Substitutions in a minibinder against a hemerythrin-like domain-containing protein

Target, a hemerythrin-like domain-containing protein from Alphaproteobacteria: MHDLATDPPTALLIDHIRNRYHDMYRRDLPSLIALARKVETAHATDPATPHGLTHALEAMIADHEAHARSEEVLVLDALRTWRAGHAADAVLRLRKEHDRQEAALNRIAAITHGFRLPRHACESWRRLYAGLGRLVEDLDEHLDLENEILFPRLEEMRG

Starting binder, 80 residues: MSKPWDELSEEEKKREISFPKKRAAKEEELDGLYHKFKKVVERLKKEGVSKELLKELLSLKEQKNKVLREMIKITNDRLG

In silico complex, binder last:
């Protein structure tokens, strides 16, 4: 009794999270990094330009990759063996990583002044802020599902 | 590079007047969708995870993306 079939509701949730948010980080974020670099270069002297945005997004993708690997290890270990002796410690670390991800979202919001486009914004700038808005909403939902639903279920598994 | 009000065409003036209301209406729609999302999260906690509740999350996400696309259109129409 130590595979996904043993706890179908948790397995459904894990599949939902993975399928919904994997491409966001693997495809959408790199595209936004490229777009941010283009905007910062093309509008370097504009007072409204989101200076530092490219760097912030690059840090965010690096942090996500490390976080995703840690989550995958926890989930596979919990589902494979039901040995939850480390689950509370691992979940605590993952919750702290989520705090850093939320801080990264706050930095992006600050750099973009809440995704506020100047009146003269070019098409690339409009696409960038639209994409960032979707990214922020998706990450907030992702973190909510993990913090409120997934992690408590993993913490309640037998120790 | 915003123009003074006196230099705006009549169409530009109409867009400037309507933009804050249109944006605020969409922001209110997003707030409503956020509250619905939180309600589904509470149901997941209380009733447990189900395909039906996860499909509700997908439906809410689709509605959110539609509102975000409409906000982009409002911004593009303002910039004319």
């Amino acid at each position: 009794m130590h595979d996904l079939a043993t706890d179908p509701p948790t397995a459904l949730l894990i599949d939902h999270i993975r399928n919904r948010y994997h491409d966001m980080y693997r495809r959408d974020l790199p595209s936004l990094i490229a777009l941010a670099r283009k905007v910062e270069t093309a509008h370097a002297t504009d007072p409204a330009t989101p200076h530092g945005l490219t760097h912030a997004l690059e840090a965010m993708i690096a942090d996500h990759e490390a976080h995703a690997r840690s989550e995958e290890v926890l989930v596979l270990d919990a589902l494979r063996t039901w040995r939850a002796g480390h689950a509370a410690d691992a979940v605590l670390r993952l919750r702290k990583e989520h705090d850093r991800q939320e801080a990264a979202l706050n930095r992006i919001a600050a750099i973009t002044h809440g995704f506020r486009l100047p009146r003269h914004a070019c098409e690339s700038w409009r696409r960038l802020y639209a994409g960032l808005g979707r990214l922020v909403e998706d990450l907030d939902e992702h973190l909510d599902l993990e913090n409120e639903i997934l992690f408590p279920r993993l913490e309640e598994m037998r120790g | 590079m915003s123009k003074p009000w006196d230099e705006l065409s009549e169409e530009e003036k109409k867009r400037e007047i309507s933009f804050p209301k249109k944006r605020a209406a969409k922001e209110e729609e997003l707030d409503g969708l956020y509250h619905k999302f939180k309600k589904v999260v509470e149901r997941l906690k209380k009733e447990g995870v189900s395909k039906e509740l996860l499909k509700e999350l997908l439906s809410l996400k689709e509605q959110k993306n539609k509102v975000l696309r409409e906000m982009i259109k409002i911004t593009n129409d303002r910039l004319g």

The binder lays two helices across a mostly helical site. The target offers an acidic stripe (E137, D138, E141, D144, E148), several arginines (R20, R119, R126, R134) and a hydrophobic patch (P9, L12, L13, L145, I149). All structures and outcomes here are computed predictions, untested by experiment.

Each candidate is made from and compared with the working design, the best so far, which is initially the starting binder. Residues belong to the binder unless marked as the target's.

1. With K45->Q + K61->V, affinity will probably fall sharply. The candidate cannot be placed reliably on the target. K45 forms a salt bridge with target E148, and K61 with target D138, so removing both charges plausibly costs the binder its anchorage on the acidic stripe.

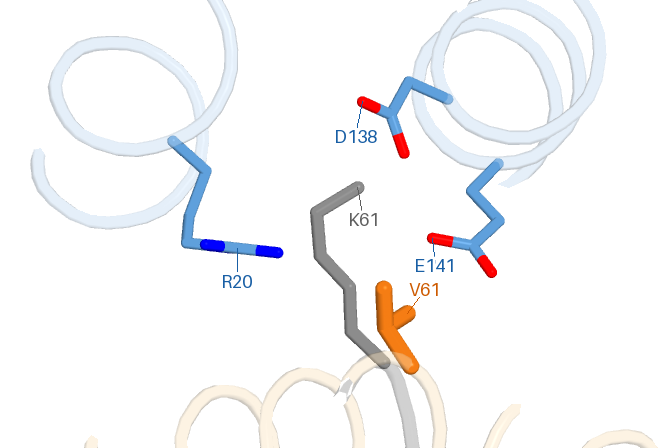
K61->V overlaid on the earlier pose near target R20, D138 and E141, with the old side chain gray, the new one orange and target residues blue. Throughout, dashed lines are the polar contacts of just the one model drawn; some don't hold up in repeat predictions, and the text doesn't count them.

2. The change Y34->R + R78->P gives a much tighter predicted hold. Y34 has no lasting partner, whereas R34 bridges to target E137. P78 makes no steady contact but removes a positive charge from beside target R119. Added attraction and relieved repulsion may both contribute, and this becomes the working design.

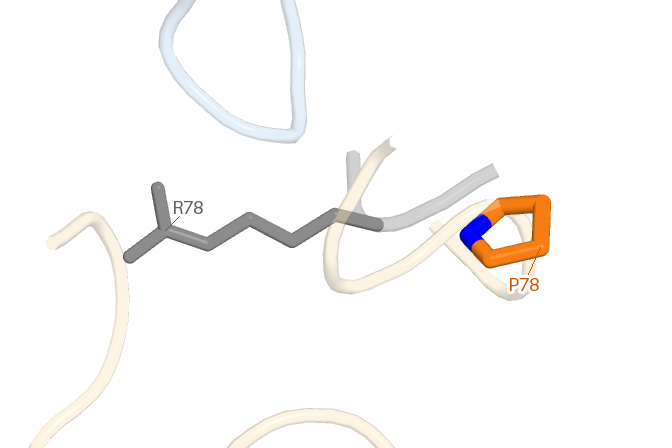
R78->P, with the old binder overlaid on the new pose and no target residue near enough to draw.

3. The predicted affinity with R34->L + K64->Q trails far behind that of the working design. Neutral side chains cannot form the salt bridges from R34 to target E137 and from K64 to target E137 and E141. That may be why no dependable bound arrangement emerges.

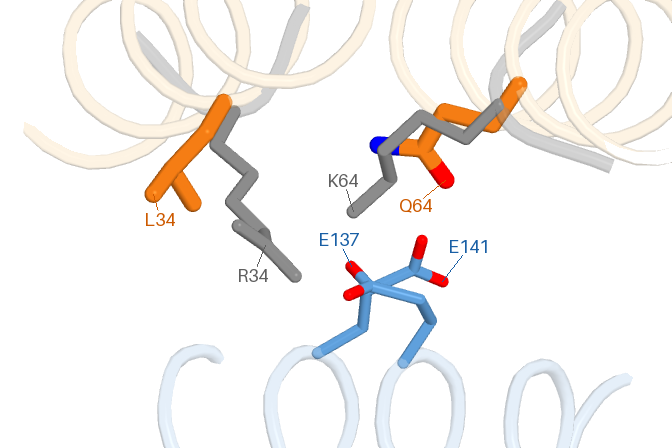
R34->L + K64->Q overlaid on the earlier pose beside target E137 and E141.

4. L58->D + I72->E is expected to strengthen binding. D58 turns a packing contact with target R20 into a salt bridge, while E72 keeps the contact with target A130 but loses target Y129. The new charge pair is a plausible cause, though it is not isolated. Both substitutions carry forward.

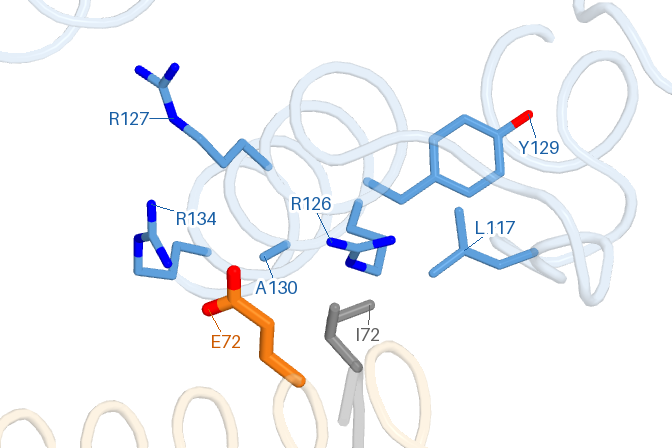
I72->E among target L117, R126, Y129 and A130.

5. With R23->H + L54->F + L57->F, affinity will probably decrease. H23 loses a faint contact with target G114 and F115. Both phenylalanines keep the leucines' partners, with F54 adding target L13 and F57 adding target H16. The extra packing brings no net benefit, and the contacts do not clearly explain the decline.

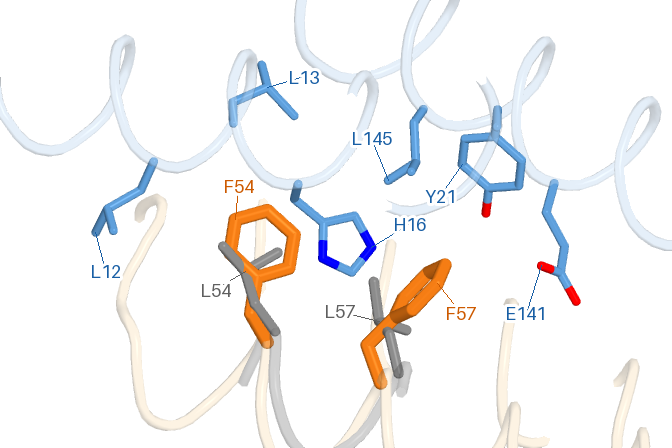
L54->F + L57->F against target L12, L13, H16 and L145.

6. The change K45->M + D58->K makes the modelled hold much looser. The salt bridges to target E148 and R20 disappear, and the binder sits differently, with M45 against target P9, L13 and R153, and K58 paired with target D140. Repulsion between K58 and target R20 may help disfavor the original placement.

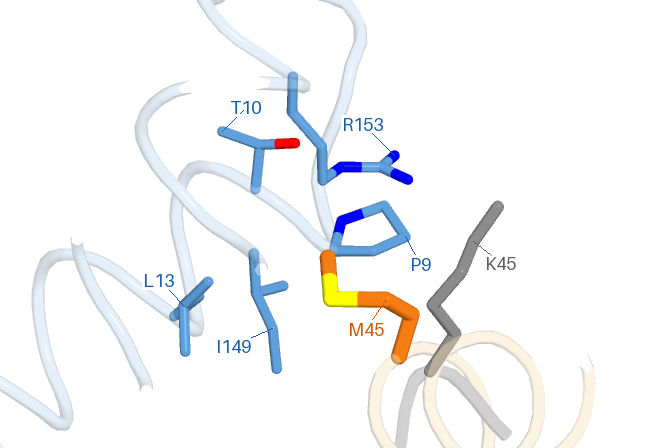
K45->M near target P9, L13, I149 and R153, with the old binder overlaid on the new pose.

7. The computed affinity with R34->Q + K64->H falls far short of the working design's. Q34 only grazes target E137, and H64 keeps neither bridge to target E137 and E141. E16 also loses target R119. Polar but largely uncharged side chains seem poor replacements for cations opposite these carboxylates.

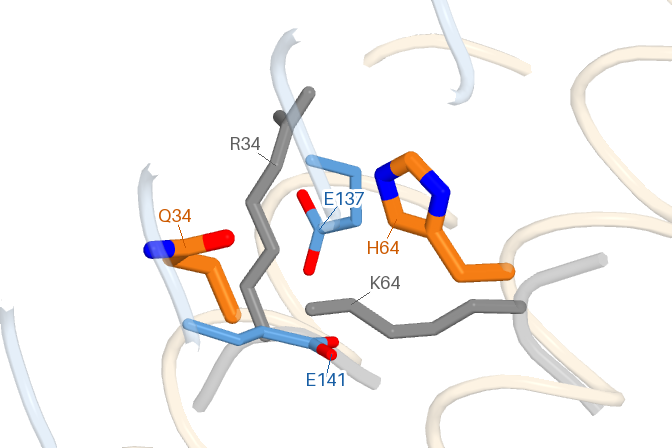
R34->Q + K64->H opposite target E137 and E141.

8. K51->R + L54->R is predicted to weaken binding greatly. Both positions lose target L12, although R54 still rests against target H16. Elsewhere, L57 leaves target L145 and K61 loses its bridge to target E141. A charged group at 54 probably suits the hydrophobic patch poorly.

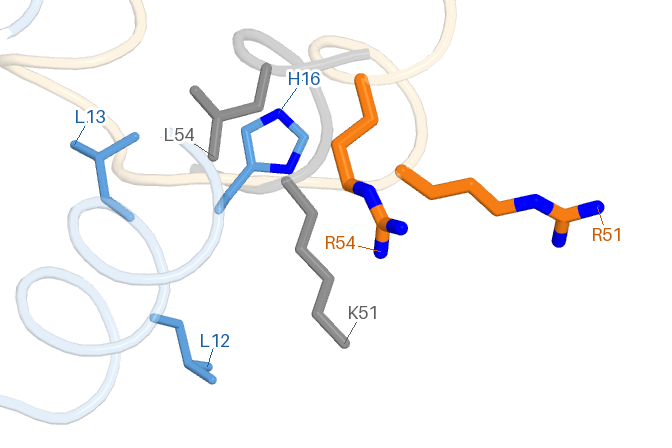
K51->R + L54->R near target L12, L13 and H16.

9. With L68->M + N76->S, affinity will probably stay about level. M68 retains packing against target R134 and E137 while losing target G133, and S76 preserves the hydrogen bond to target R126. These similar side chains appear to do much the same jobs, and neither is adopted.

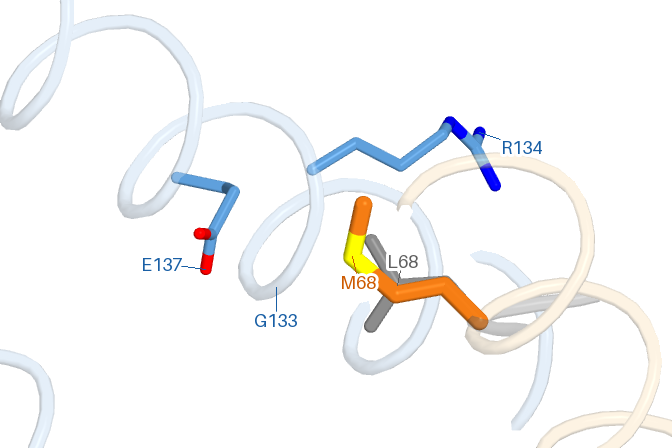
L68->M beside target G133, R134 and E137.

10. The change L8->A + E16->R + K64->L loosens the predicted hold. R16 puts a like charge beside target R119, where E16 makes a salt bridge. L64 touches target E137 but cannot bridge to it or to target E141. Either electrostatic loss could matter, while position 8 has no stable target contact in either form.

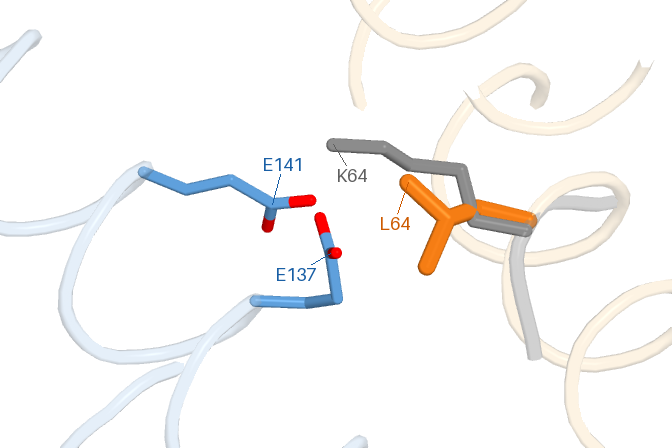
K64->L facing target E137 and E141.

11. The expected affinity with F37->Y + K64->R trails that of the working design. Y37 adds a hydrogen bond to target Y21. R64 bridges to target D138 and E141 instead of target E137 and E141, and K61 loses its bridge to target E141. The larger arginine may disturb this network despite conserving its charge.

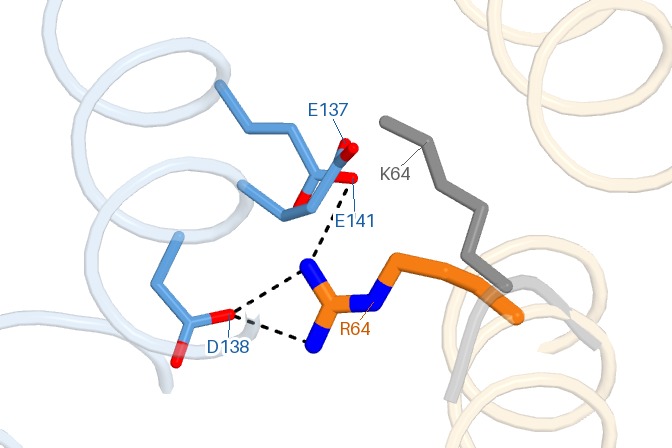
K64->R with target E137, D138 and E141.

12. F37->Y + L44->A leaves predicted binding essentially as it is. Y37 still lies against target E141, and A44 against target I149, although some nearby packing is lost. Both positions seem to have some latitude, and the working design is unchanged.

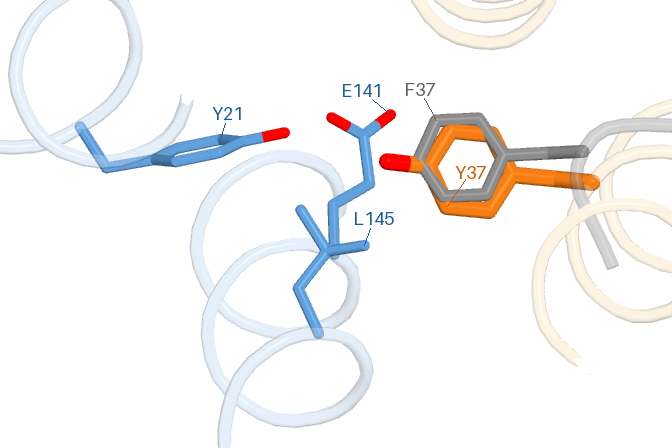
F37->Y near target Y21, E141 and L145.

13. With F37->Y + K61->L, affinity will probably drop steeply. Y37 gains a hydrogen bond to the backbone of target E141, but L61 trades salt bridges with target D138 and E141 for packing against target R20. Since Y37 is tolerated in candidate 12, losing the lysine is the likelier cause.

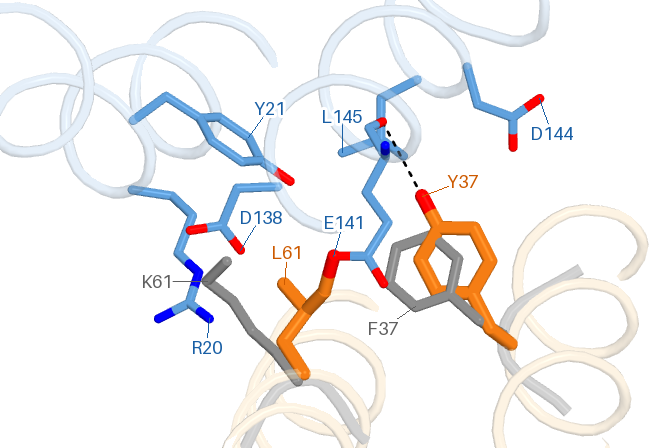
F37->Y + K61->L among target R20, Y21, D138 and E141.

14. The change K51->P + D58->K + K61->L yields a looser computed hold. P51 keeps contact with target L12. K58 rests against target H16, and L61 against target R20 and E141, which apparently does not repay the salt bridges both positions lose. The contacts leave unclear why the penalty is milder than in candidate 13.

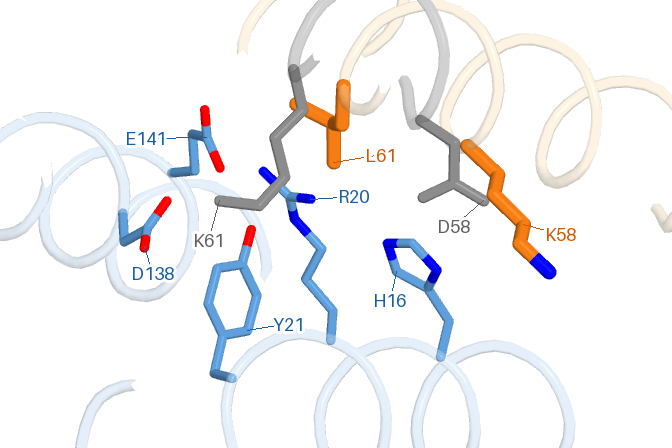
D58->K + K61->L near target H16, R20, D138 and E141.

15. The predicted affinity with K45->R + K51->W roughly equals that of the working design. R45 exchanges the salt bridge with target E148 for a hydrogen bond to its backbone and meets target P152, which may compensate. W51 only brushes target L12, suggesting that close packing from 51 is dispensable. Neither substitution is kept.

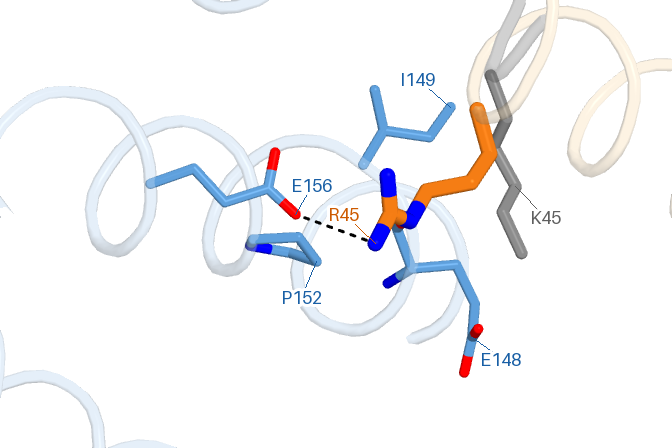
K45->R beside target E148, I149 and P152.

16. R34->Y + F37->R is expected to weaken binding. R37 gains a salt bridge to target D144 and a hydrogen bond to the backbone of target E141. Target E137, however, loses its bridges from both 34 and 64, so a charge farther along the stripe does not appear to replace R34.

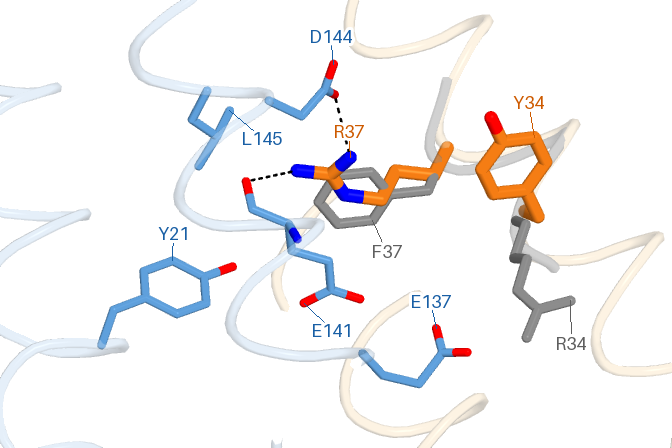
R34->Y + F37->R along target E137, E141 and D144.

17. With D58->E + E72->F + K73->D, affinity will probably increase. The longer E58 keeps the bridge to target R20 and also packs against it. Where E72 meets only target A130, F72 adds target L117 and Y129 and a backbone hydrogen bond to target R126. D73 scarcely reaches target R126, but I74 now packs against target R126 and R127, and D77 bridges to target R134. Fuller nonpolar packing and a better-seated tail may both help. All three substitutions carry forward.

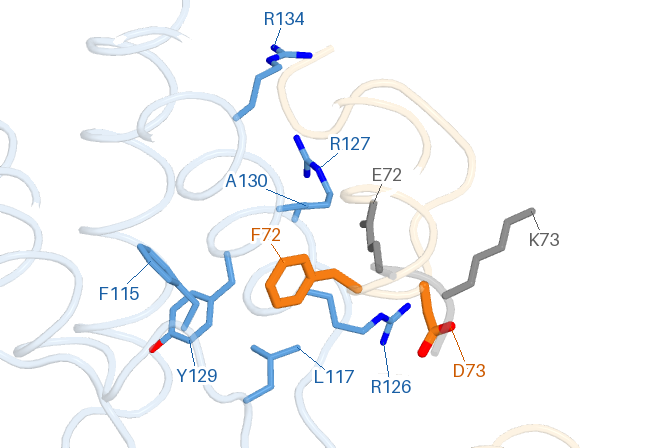
E72->F + K73->D among target L117, R126, Y129 and A130.

18. The change F37->H + D77->F makes the modelled hold neither appreciably tighter nor looser. H37 keeps target E141 and adds target D144. F77 trades the bridge to target R134 for packing against target A130, G131 and R134, while K64 loses its bridge to target E141. Gains and losses may cancel, and the working design stands.

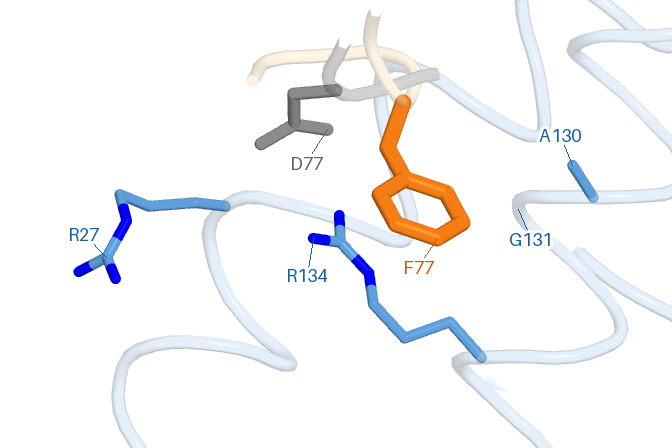
D77->F against target A130, G131 and R134.

The best design overall is candidate 17, predicted to bind far better than the start. It carries Y34->R + L58->E + I72->F + K73->D + R78->P.

Final sequence: MSKPWDELSEEEKKREISFPKKRAAKEEELDGLRHKFKKVVERLKKEGVSKELLKELESLKEQKNKVLREMFDITNDPLG

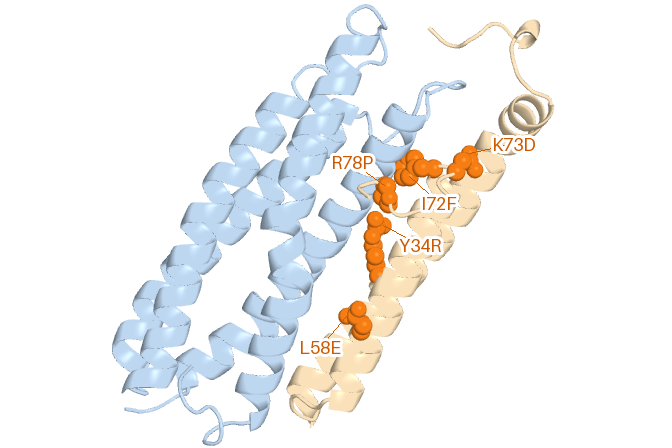
The final complex, with the target pale blue, the binder pale orange and side chains that differ from the start as orange spheres.

The predictions favor a binder that matches this target's charges locally. R34, K61 and K64 serve the acidic stripe at target E137, D138 and E141, and every candidate replacing one of them fares worse, even with arginine at 64. K45 pairs with target E148, though arginine appears tolerable there. Opposite target R20 and R119, the preference is for acidic side chains at 58 and 16, respectively.

Around these charge pairs, the favored design uses nonpolar side chains: V49, L54 and L57 on the hydrophobic patch, and F72 against target L117, Y129 and A130. Positions 37, 44, 51, 68, 76 and 77 accept some variation. The predictions argue against neutralizing 34, 61 or 64, placing positive charge at 16, 54, 58 or 78, and enlarging both 54 and 57 to phenylalanine. Because every candidate combines substitutions, each of these single-position preferences remains an inference.